# Side-chain replacements in a minibinder against the Vps27 VHS domain

The target was the VHS domain of vacuolar protein sorting-associated protein 27 (Vps27) from Eremothecium gossypii.

Target sequence: SESIPNGEIDLALALDVSDAVRSRRLGARDSMRALKKRVLQTKSNPNTQLAAWRLVEVCVKNGGTHFLKEVCSREFMDCMEHVAAQEKTVDNEDLVQLCRRIIFELYTAFKNDSQLSYVSQVHQRLQARGVEFP

Starting binder sequence: GLERLRRRARRALRGYVSESMADAVLERLIRAAEEAIEGAEDPVEEAREAARDVIEFLREAAPSQSPRFYENLERFVEENVPDIVREARRRQ

The two are predicted to dock like this:
Amino acid sequence: SESIPNGEIDLALALDVSDAVRSRRLGARDSMRALKKRVLQTKSNPNTQLAAWRLVEVCVKNGGTHFLKEVCSREFMDCMEHVAAQEKTVDNEDLVQLCRRIIFELYTAFKNDSQLSYVSQVHQRLQARGVEFP
Amino acid sequence: GLERLRRRARRALRGYVSESMADAVLERLIRAAEEAIEGAEDPVEEAREAARDVIEFLREAAPSQSPRFYENLERFVEENVPDIVREARRRQ
């Protein structure tokens, strides 16, 4: 309902992943699975989708190598590429721009890391299709 | 003890989140203190810094939550760091 605002939903997810983002333990895999599930749900509330991708961006800024490898995986990147490739409309502009920003941030931050080469491929494909990056 | 911290956290965050969420936030702060105080020369200061780091992460990760919520959470931590450290030590 409107009385349970996006703030509490965002906070619950942020709490679930906070340890995973700052830890390199194998136990972080459950939190990453929850984040991935939220991102991949096509029937989720649009605010939940946007919140999940915003959390991905925060985690990219704060994450360790293990987390970054998972975010740069084909599965995550394909989902992000699909969103980023859409034409912007009134209904999807915030989400499309967010995913484009995350891809650009990953590309610029990790251009010299061979383990993250798929990010460069995604960036190049989107550029070739005319997607504008910041 | 823990029940007193829960009551204080629920009071501090009333109107912003459910009591269940207030308990979850407190639990995260105590776990952060557990990691920070192990082997520390100044456990209270290390726990304070760890708790501030948690709040900073949450503020960035959950920006749709009220700024007042984060202010109240910061105040709660400053007022209760010694009790949080006590609880963290009991768990070790």

All structures and effects on binding described here were predicted by computation, and none was measured experimentally.

## 1. R28Q, E38R, R52L

The binder replacements R28Q, E38R and R52L were together predicted to be deleterious, so the starting design remained the template. Binder Arg28, in helix 2, had packed against target Leu15, hydrogen-bonded to target Ser18 and formed a salt bridge with target Asp19. The other two positions had no stable contacts. The variant could not be placed reliably on the target, leaving the cause unresolved.

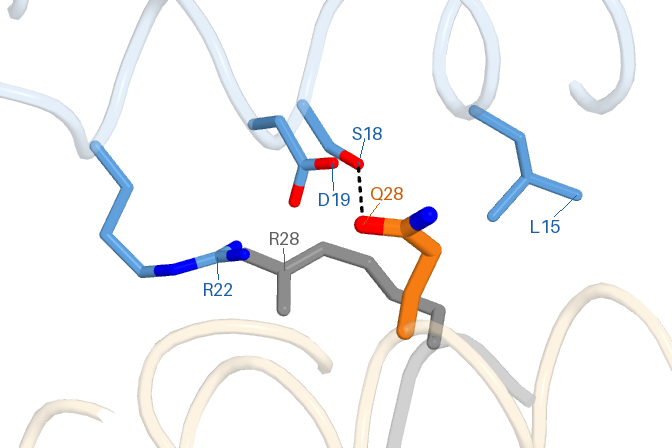
R28Q near target Leu15, Ser18, Asp19 and Arg22, with the old side chain gray, the new one orange and target residues blue. Here and below, any dashes link polar atoms that lie close in one sampled model; the text follows the consensus of the predictions, so the two can differ.

## 2. E38R, E45R, V54L, E56R

The variant carrying E38R, E45R, V54L and E56R scored above the template and replaced it. In binder helix 3, the longer Leu54 just reached target Ser18 and Arg22. Binder Arg28 exchanged its bond to target Ser18 for one to the Leu15 backbone and paired with target Asp16. The new arginines made no lasting contacts, although their charge may have complemented acidic target residues from a distance.

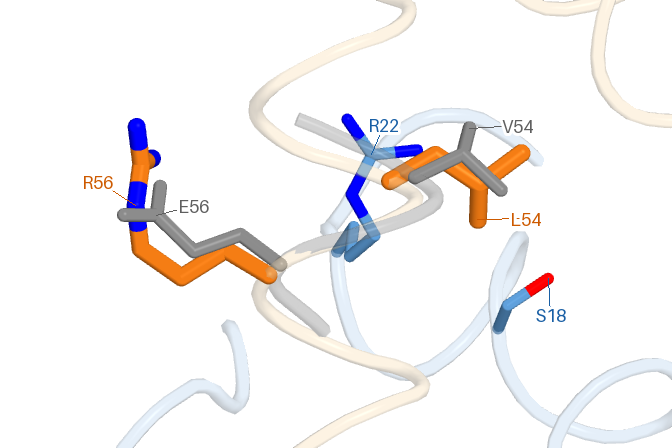
V54L and E56R with target Ser18 and Arg22.

## 3. V17L, L54V, Q65V

V17L, L54V and Q65V were predicted to be neutral and were not retained. Binder loop contacts became closer, with Leu17 against target Glu8 and Leu11 and Val65 against target Gly7, while Val54 withdrew from the surface. Either these changes offset each other, or the light contacts of Leu54 mattered little.

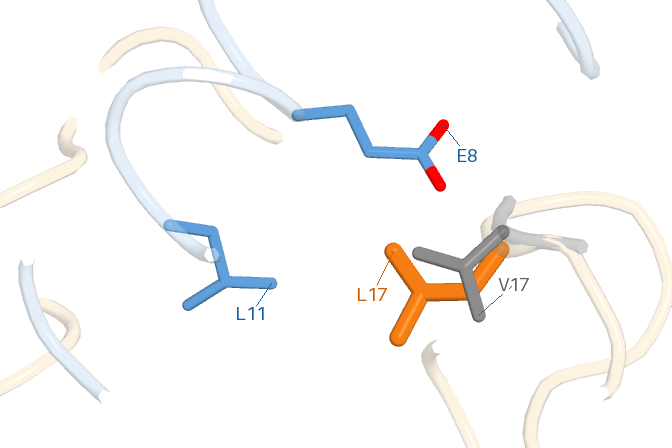
V17L beside target Glu8 and Leu11.

## 4. S18R, R28L, E60P

With S18R, R28L and E60P, the variant scored level with the template, which was kept. Binder Arg18 formed a salt bridge with target Glu8, where serine had made a hydrogen bond. Leu28 preserved packing on target Leu15 but gave up the arginine's polar interactions, and Pro60 still lay against target Val58. Gains in the loop may have balanced losses in helix 2.

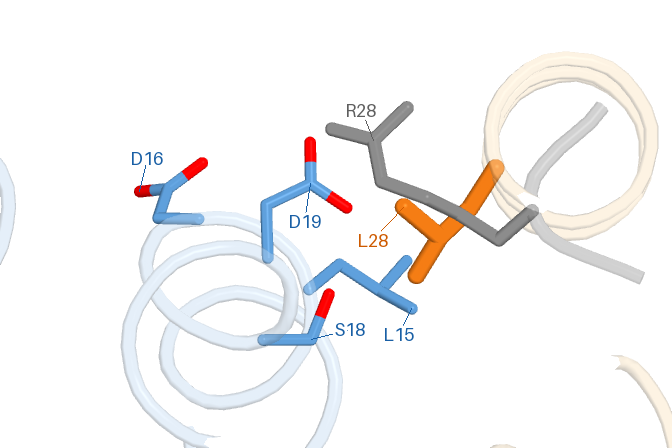
R28L with target Leu15, Asp16, Ser18 and Asp19.

## 5. A24F, L58Y, F69V

The combination of A24F, L58Y and F69V was computed to be unfavorable and was discarded. Shortening binder Phe69, in helix 4, removed its contact with target Leu11. Tyr58 met target Leu11, Ala14 and Leu15 as leucine had, while Phe24 still only grazed target Leu15. Reduced coverage of Leu11, or a bulky polar ring in this nonpolar patch, could explain the decline.

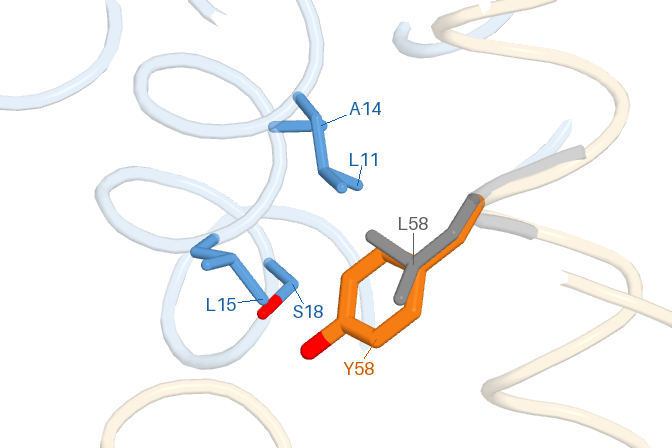
L58Y among target Leu11, Ala14, Leu15 and Ser18.

## 6. M21L, A61R, Q65M

M21L, A61R and Q65M were predicted to be probably deleterious, and the template stood. Binder Leu21 kept methionine's contacts with target Glu8, Leu11 and Ala12, Met65 settled against target Gly7 and Leu11, and Arg61 made only marginal contact. However, binder Ser18 lost its bond to target Glu8, and binder Arg28 its polar links to target Leu15 and Asp16, suggesting a shifted fit.

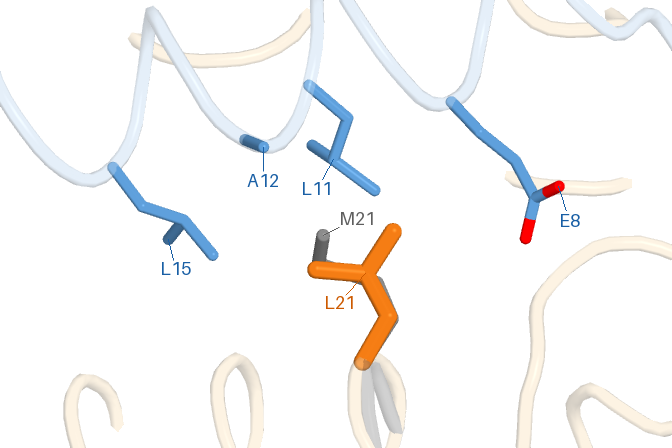
M21L near target Glu8, Leu11, Ala12 and Leu15, with the old binder superimposed on the new pose.

## 7. M21V, R31E, L58M

Together, M21V, R31E and L58M were expected to hurt and were dropped. Binder Val21 no longer reached target Leu11 or Ala12, and Met58 lost target Ala14. The charge reversal at binder position 31 turned a salt bridge with target Asp19 into a close approach of two acids. Thinner hydrophobic packing and repulsion were both plausible causes.

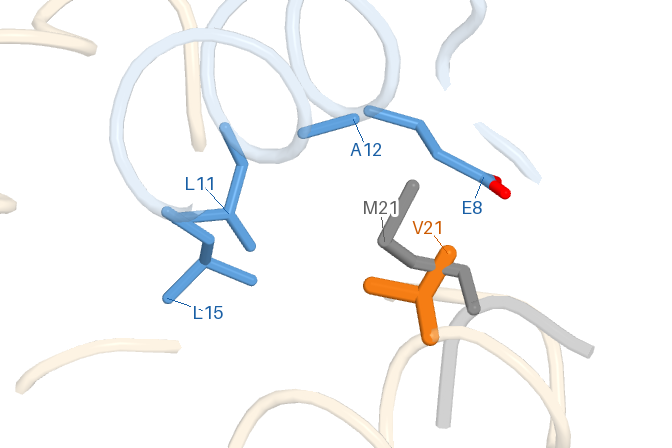
M21V with target Glu8, Leu11, Ala12 and Leu15.

## 8. R28Q, A32E, R52L

A variant with R28Q, A32E and R52L scored below the template and was set aside. Binder Gln28 stayed against target Leu15 and hydrogen-bonded to target Ser18 and Asp19, but lacked the salt bridge to Asp16. Binder Glu32 paired with target Arg22 while approaching the like-charged Asp19, and Leu52 remained outside the interface. These mixed changes identified no single cause.

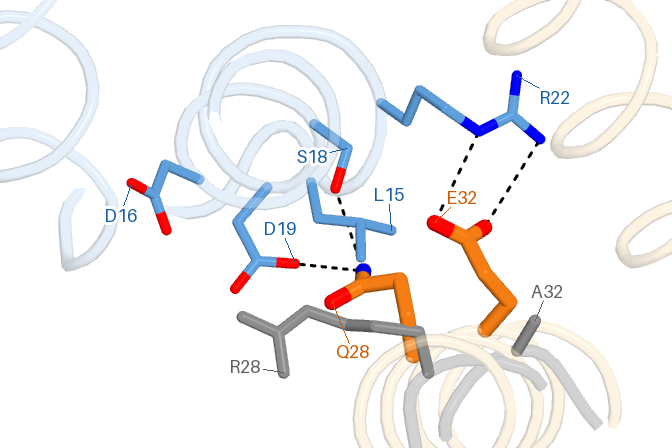
R28Q and A32E with target Leu15, Asp16, Ser18, Asp19 and Arg22.

## 9. E35R, L54V, I55V, F57R

E35R, L54V, I55V and F57R were predicted to be strongly deleterious and were rejected. No dependable complex emerged. Binder Phe57, in helix 3, had spanned target Ala14, Ser18, Val21, Arg22, Val58 and Asn62, whereas the other replaced residues made little or no contact. Exchanging that ring for a positive charge beside target Arg22 was the likeliest cause, though it was not tested alone.

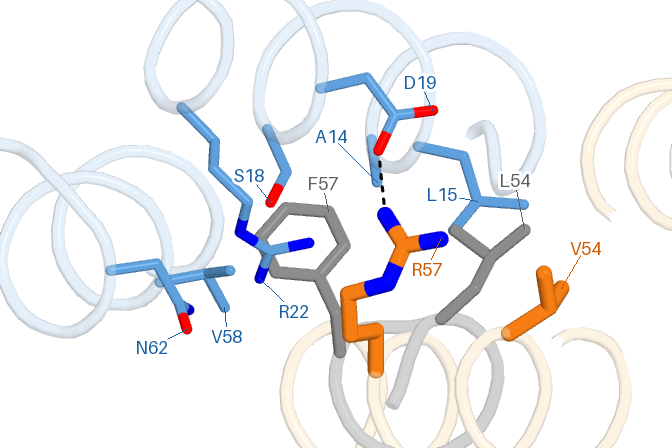
F57R and L54V with target Ala14, Leu15, Ser18, Arg22, Val58 and Asn62.

## 10. L2V, I30L, D83E

The conservative replacements L2V, I30L and D83E were computed to be neutral, leaving the template unchanged. These positions, in binder helices 1, 2 and 4, had no persistent target contact before or after. Interactions gained elsewhere, including a salt bridge from binder Glu35 to target Arg25, brought no evident advantage.

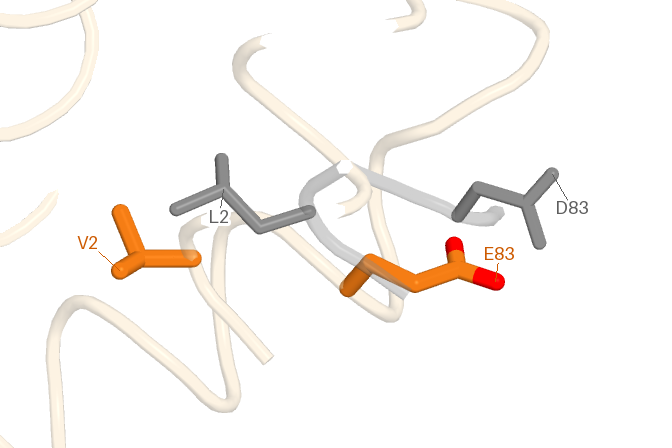
L2V and D83E, with no target residue near enough to be drawn.

## 11. E3R, A32E, E46A

E3R, A32E and E46A were predicted to be beneficial, and this variant became the template. Where alanine had only brushed target Arg24, binder Glu32 formed a salt bridge with target Arg22, despite lying near target Asp19. Binder Leu54 also packed against Arg22, while binder Arg28 lost its polar links to target Leu15 and Asp16.

Arg3 and Ala46 lay away from the target. Because A32E had also appeared in the unfavorable variant 8, its value may have depended on its companions, which here more than offset the added negative charge.

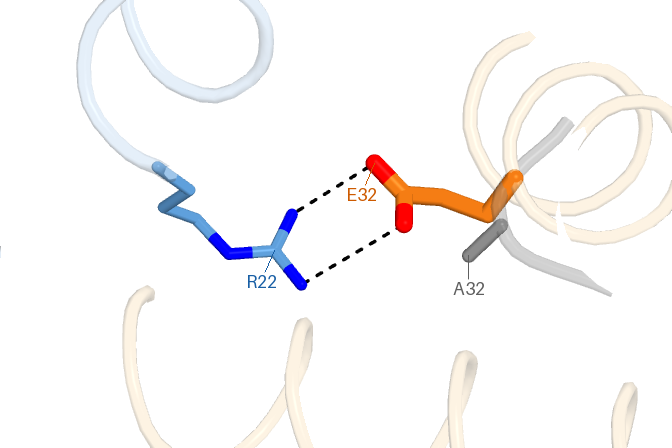
A32E beside target Arg22.

## 12. A24I, E32W, L54W

A24I, E32W and L54W were computed to be probably unfavorable and were not adopted. Binder Trp32 touched target Arg22 without the salt bridge, Trp54 met target Leu15 instead of Arg22, and Ile24 remained peripheral. Binder Phe57 lost target Ala14, Arg22 and Asn62, suggesting that the large indole rings had displaced it.

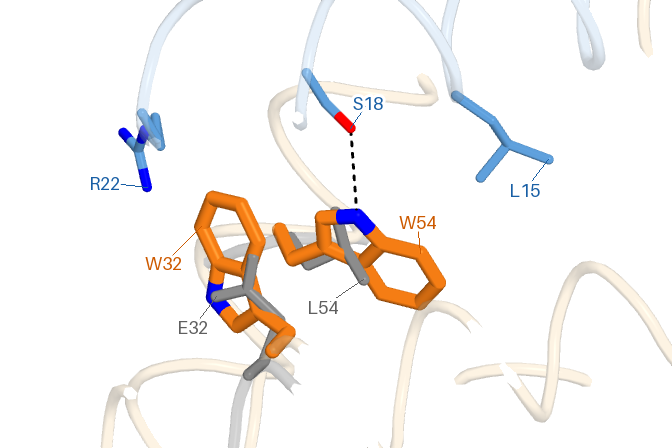
L54W and E32W with target Leu15, Ser18 and Arg22.

## 13. R28Q, A51M, R52L

The set R28Q, A51M and R52L was expected to hurt, so the template was retained. Binder Gln28 kept the packing on target Leu15 and added a hydrogen bond to target Asp19. Neither Met51 nor Leu52 engaged the target, yet further along helix 3, Leu54 lost target Arg22 and Phe57 lost target Ala14 and Asn62. This pointed to an indirect change in how the helix was seated.

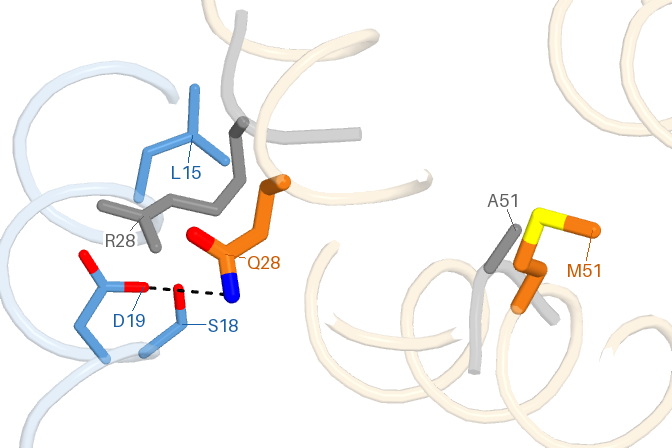
R28Q and A51M with target Leu15, Ser18 and Asp19.

## 14. R28Q, A51M, I55V

Combining R28Q and A51M with I55V gave a variant that scored below the template and was discarded. Binder Gln28 again bonded to target Asp19, and Met51 and Val55 stayed off the interface. Helix 3 lost contacts from Leu54, Phe57 and Glu60 to target Arg22, Ala14 and Asn62, respectively. Similar losses without R52L cast suspicion on the added bulk of Met51.

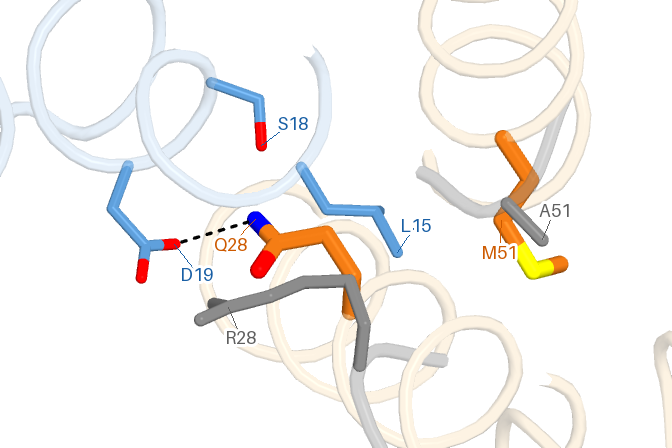
R28Q and A51M, shown with target Leu15, Ser18 and Asp19.

## 15. R28Q, A51M, I55V, P82E

R28Q, A51M, I55V and P82E were predicted to be deleterious and were not carried forward. Of these binder residues, only Gln28 met the target, at Leu15, Ser18 and Asp19. Binder Glu60 gained a salt bridge with target Lys61, but Phe57 lost target Arg22 and Asn62. Every Met51 variant thus eroded Phe57 packing, although each also contained Gln28.

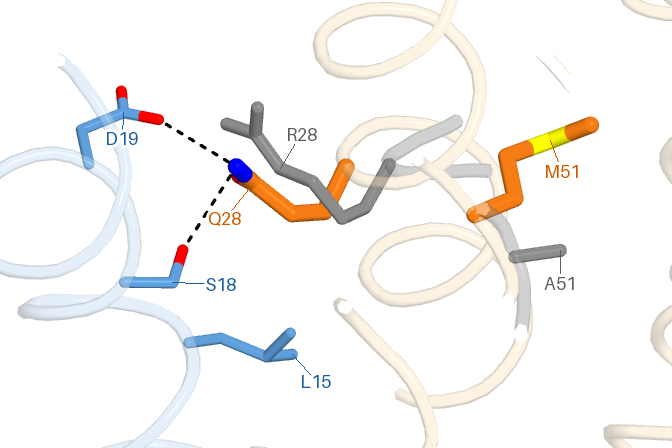
Target Leu15, Ser18 and Asp19 in a close-up of R28Q and A51M.

## 16. L13F, L54F, Q65E

L13F, L54F and Q65E were expected to make little difference, and the template was kept. Binder Phe54 retained contact with target Arg22 and extended to target Leu15, Glu65 rested more closely on target Leu11, and Phe13 stayed clear of the target. Position 54 apparently tolerated a phenyl ring, which left the contacts of Phe57 intact.

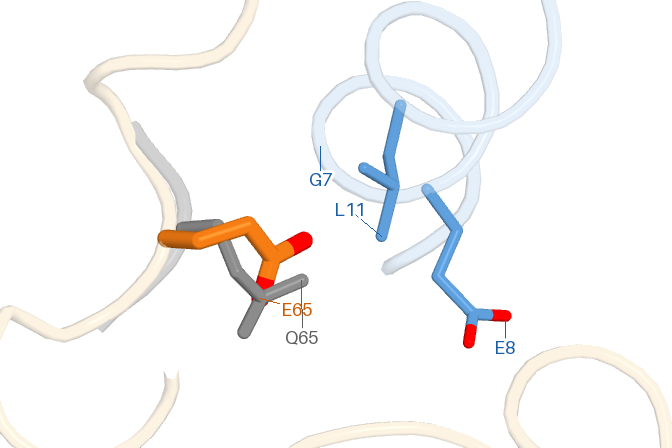
Q65E near target Gly7, Glu8 and Leu11.

## 17. R6L, R28Q, R52L

The variant with R6L, R28Q and R52L scored far above the template and took its place. Binder Gln28 kept target Leu15 and gained a hydrogen bond to target Asp19. Binder Arg56 bonded to target Asn62, though it also approached the like-charged target Arg22. Neither new leucine contacted the target steadily.

Variant 13 differed only in carrying A51M instead of R6L, so Gln28 and Leu52 were not inherently harmful. Leu6 may have improved the packing of helix 1 within the binder, but the interface contacts did not explain so large a gain.

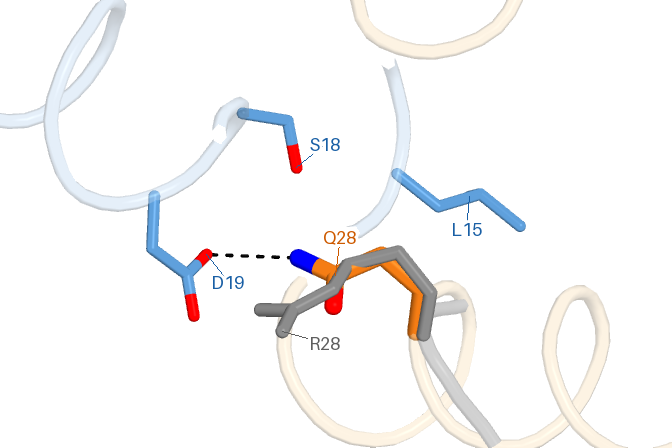
R28Q with target Leu15, Ser18 and Asp19.

## 18. V17E, S18K, R56L

V17E, S18K and R56L were computed to be highly unfavorable and were rejected. The model found no convincing bound arrangement. The replacements removed the side chains of binder Ser18 and Arg56, which had hydrogen-bonded to target Glu8 and Asn62, respectively. Since arginine had been tolerated at binder position 18, the new acid at position 17, near target Glu8 and Leu11, was more suspect than the lysine.

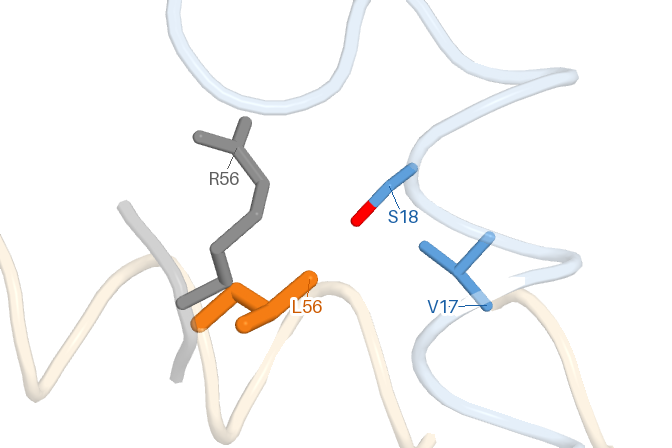
R56L near target Val17 and Ser18, with the old binder overlaid on the new pose.

## 19. M21K, R56W, A61F, A62I

M21K, R56W, A61F and A62I were expected to hurt severely, and the template remained. The variant's position on the target was too uncertain to assign contacts. Lysine introduced charge where binder Met21 had covered target Leu11 and Ala12, and tryptophan replaced the arginine bonded to target Asn62. Binder Ala61 had lain near target Ala14, Leu55 and Val58, and Ala62 against target Asp10 and Leu11, so larger residues may have prevented a close approach.

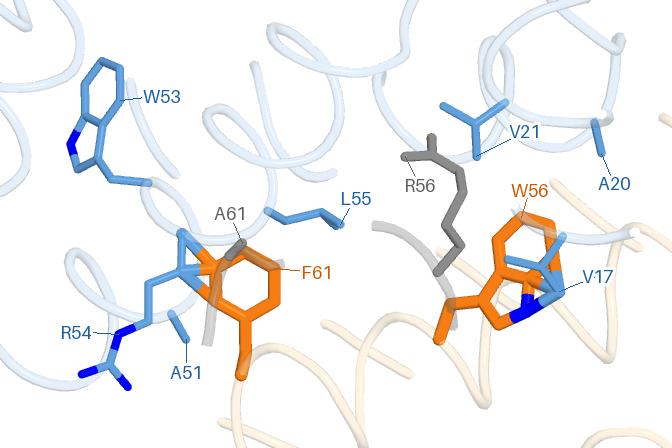
A61F and R56W near target Val17, Val21, Trp53, Arg54 and Leu55, with the old binder superimposed on the new pose.

## Final design and target preferences

Variant 17 was the best design and scored far above the start, with a confidently predicted interface. It combined E38R, E45R, V54L and E56R from variant 2, E3R, A32E and E46A from variant 11, and its own R6L, R28Q and R52L.

Final binder sequence: GLRRLLRRARRALRGYVSESMADAVLEQLIREAEEAIRGAEDPVRAAREAALDLIRFLREAAPSQSPRFYENLERFVEENVPDIVREARRRQ

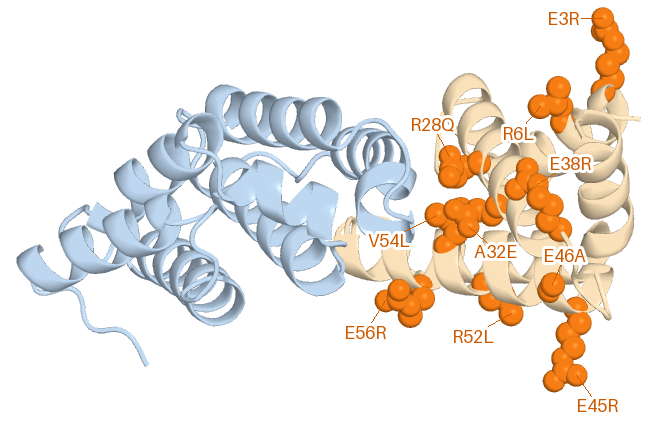
The final complex, with the target pale blue, the binder pale orange and side chains that differ from the start as orange spheres.

The predictions favored preserving the hydrophobic center of the interface, although grouped replacements made each positional preference an inference. Binder Met21, Leu58, Ala62 and Phe69 surrounded target Leu11, and the aromatic Phe57 lay between target Ala14, Val21, Arg22 and Asn62. Binder position 28 packed against target Leu15 as arginine, leucine or glutamine, with outcomes that depended on the accompanying replacements.

Around this center, the favored design offered complementary polar groups: binder Ser18 for target Glu8, Gln28 for target Asp19, Glu32 and Asp53 for target Arg22, Glu35 for target Arg25, and Arg56 and Glu60 for target Asn62. Every improvement also included replacements outside the interface.

The predictions disfavored variants that shortened or charged binder Met21, replaced Phe57, Leu58 or Phe69, or placed acids at binder positions 17 and 31 near target acids. They favored keeping alanine at binder positions 51, 61 and 62 and a nonpolar residue smaller than tryptophan at position 54, probably because this let helix 3 and the following loop lie close against the target.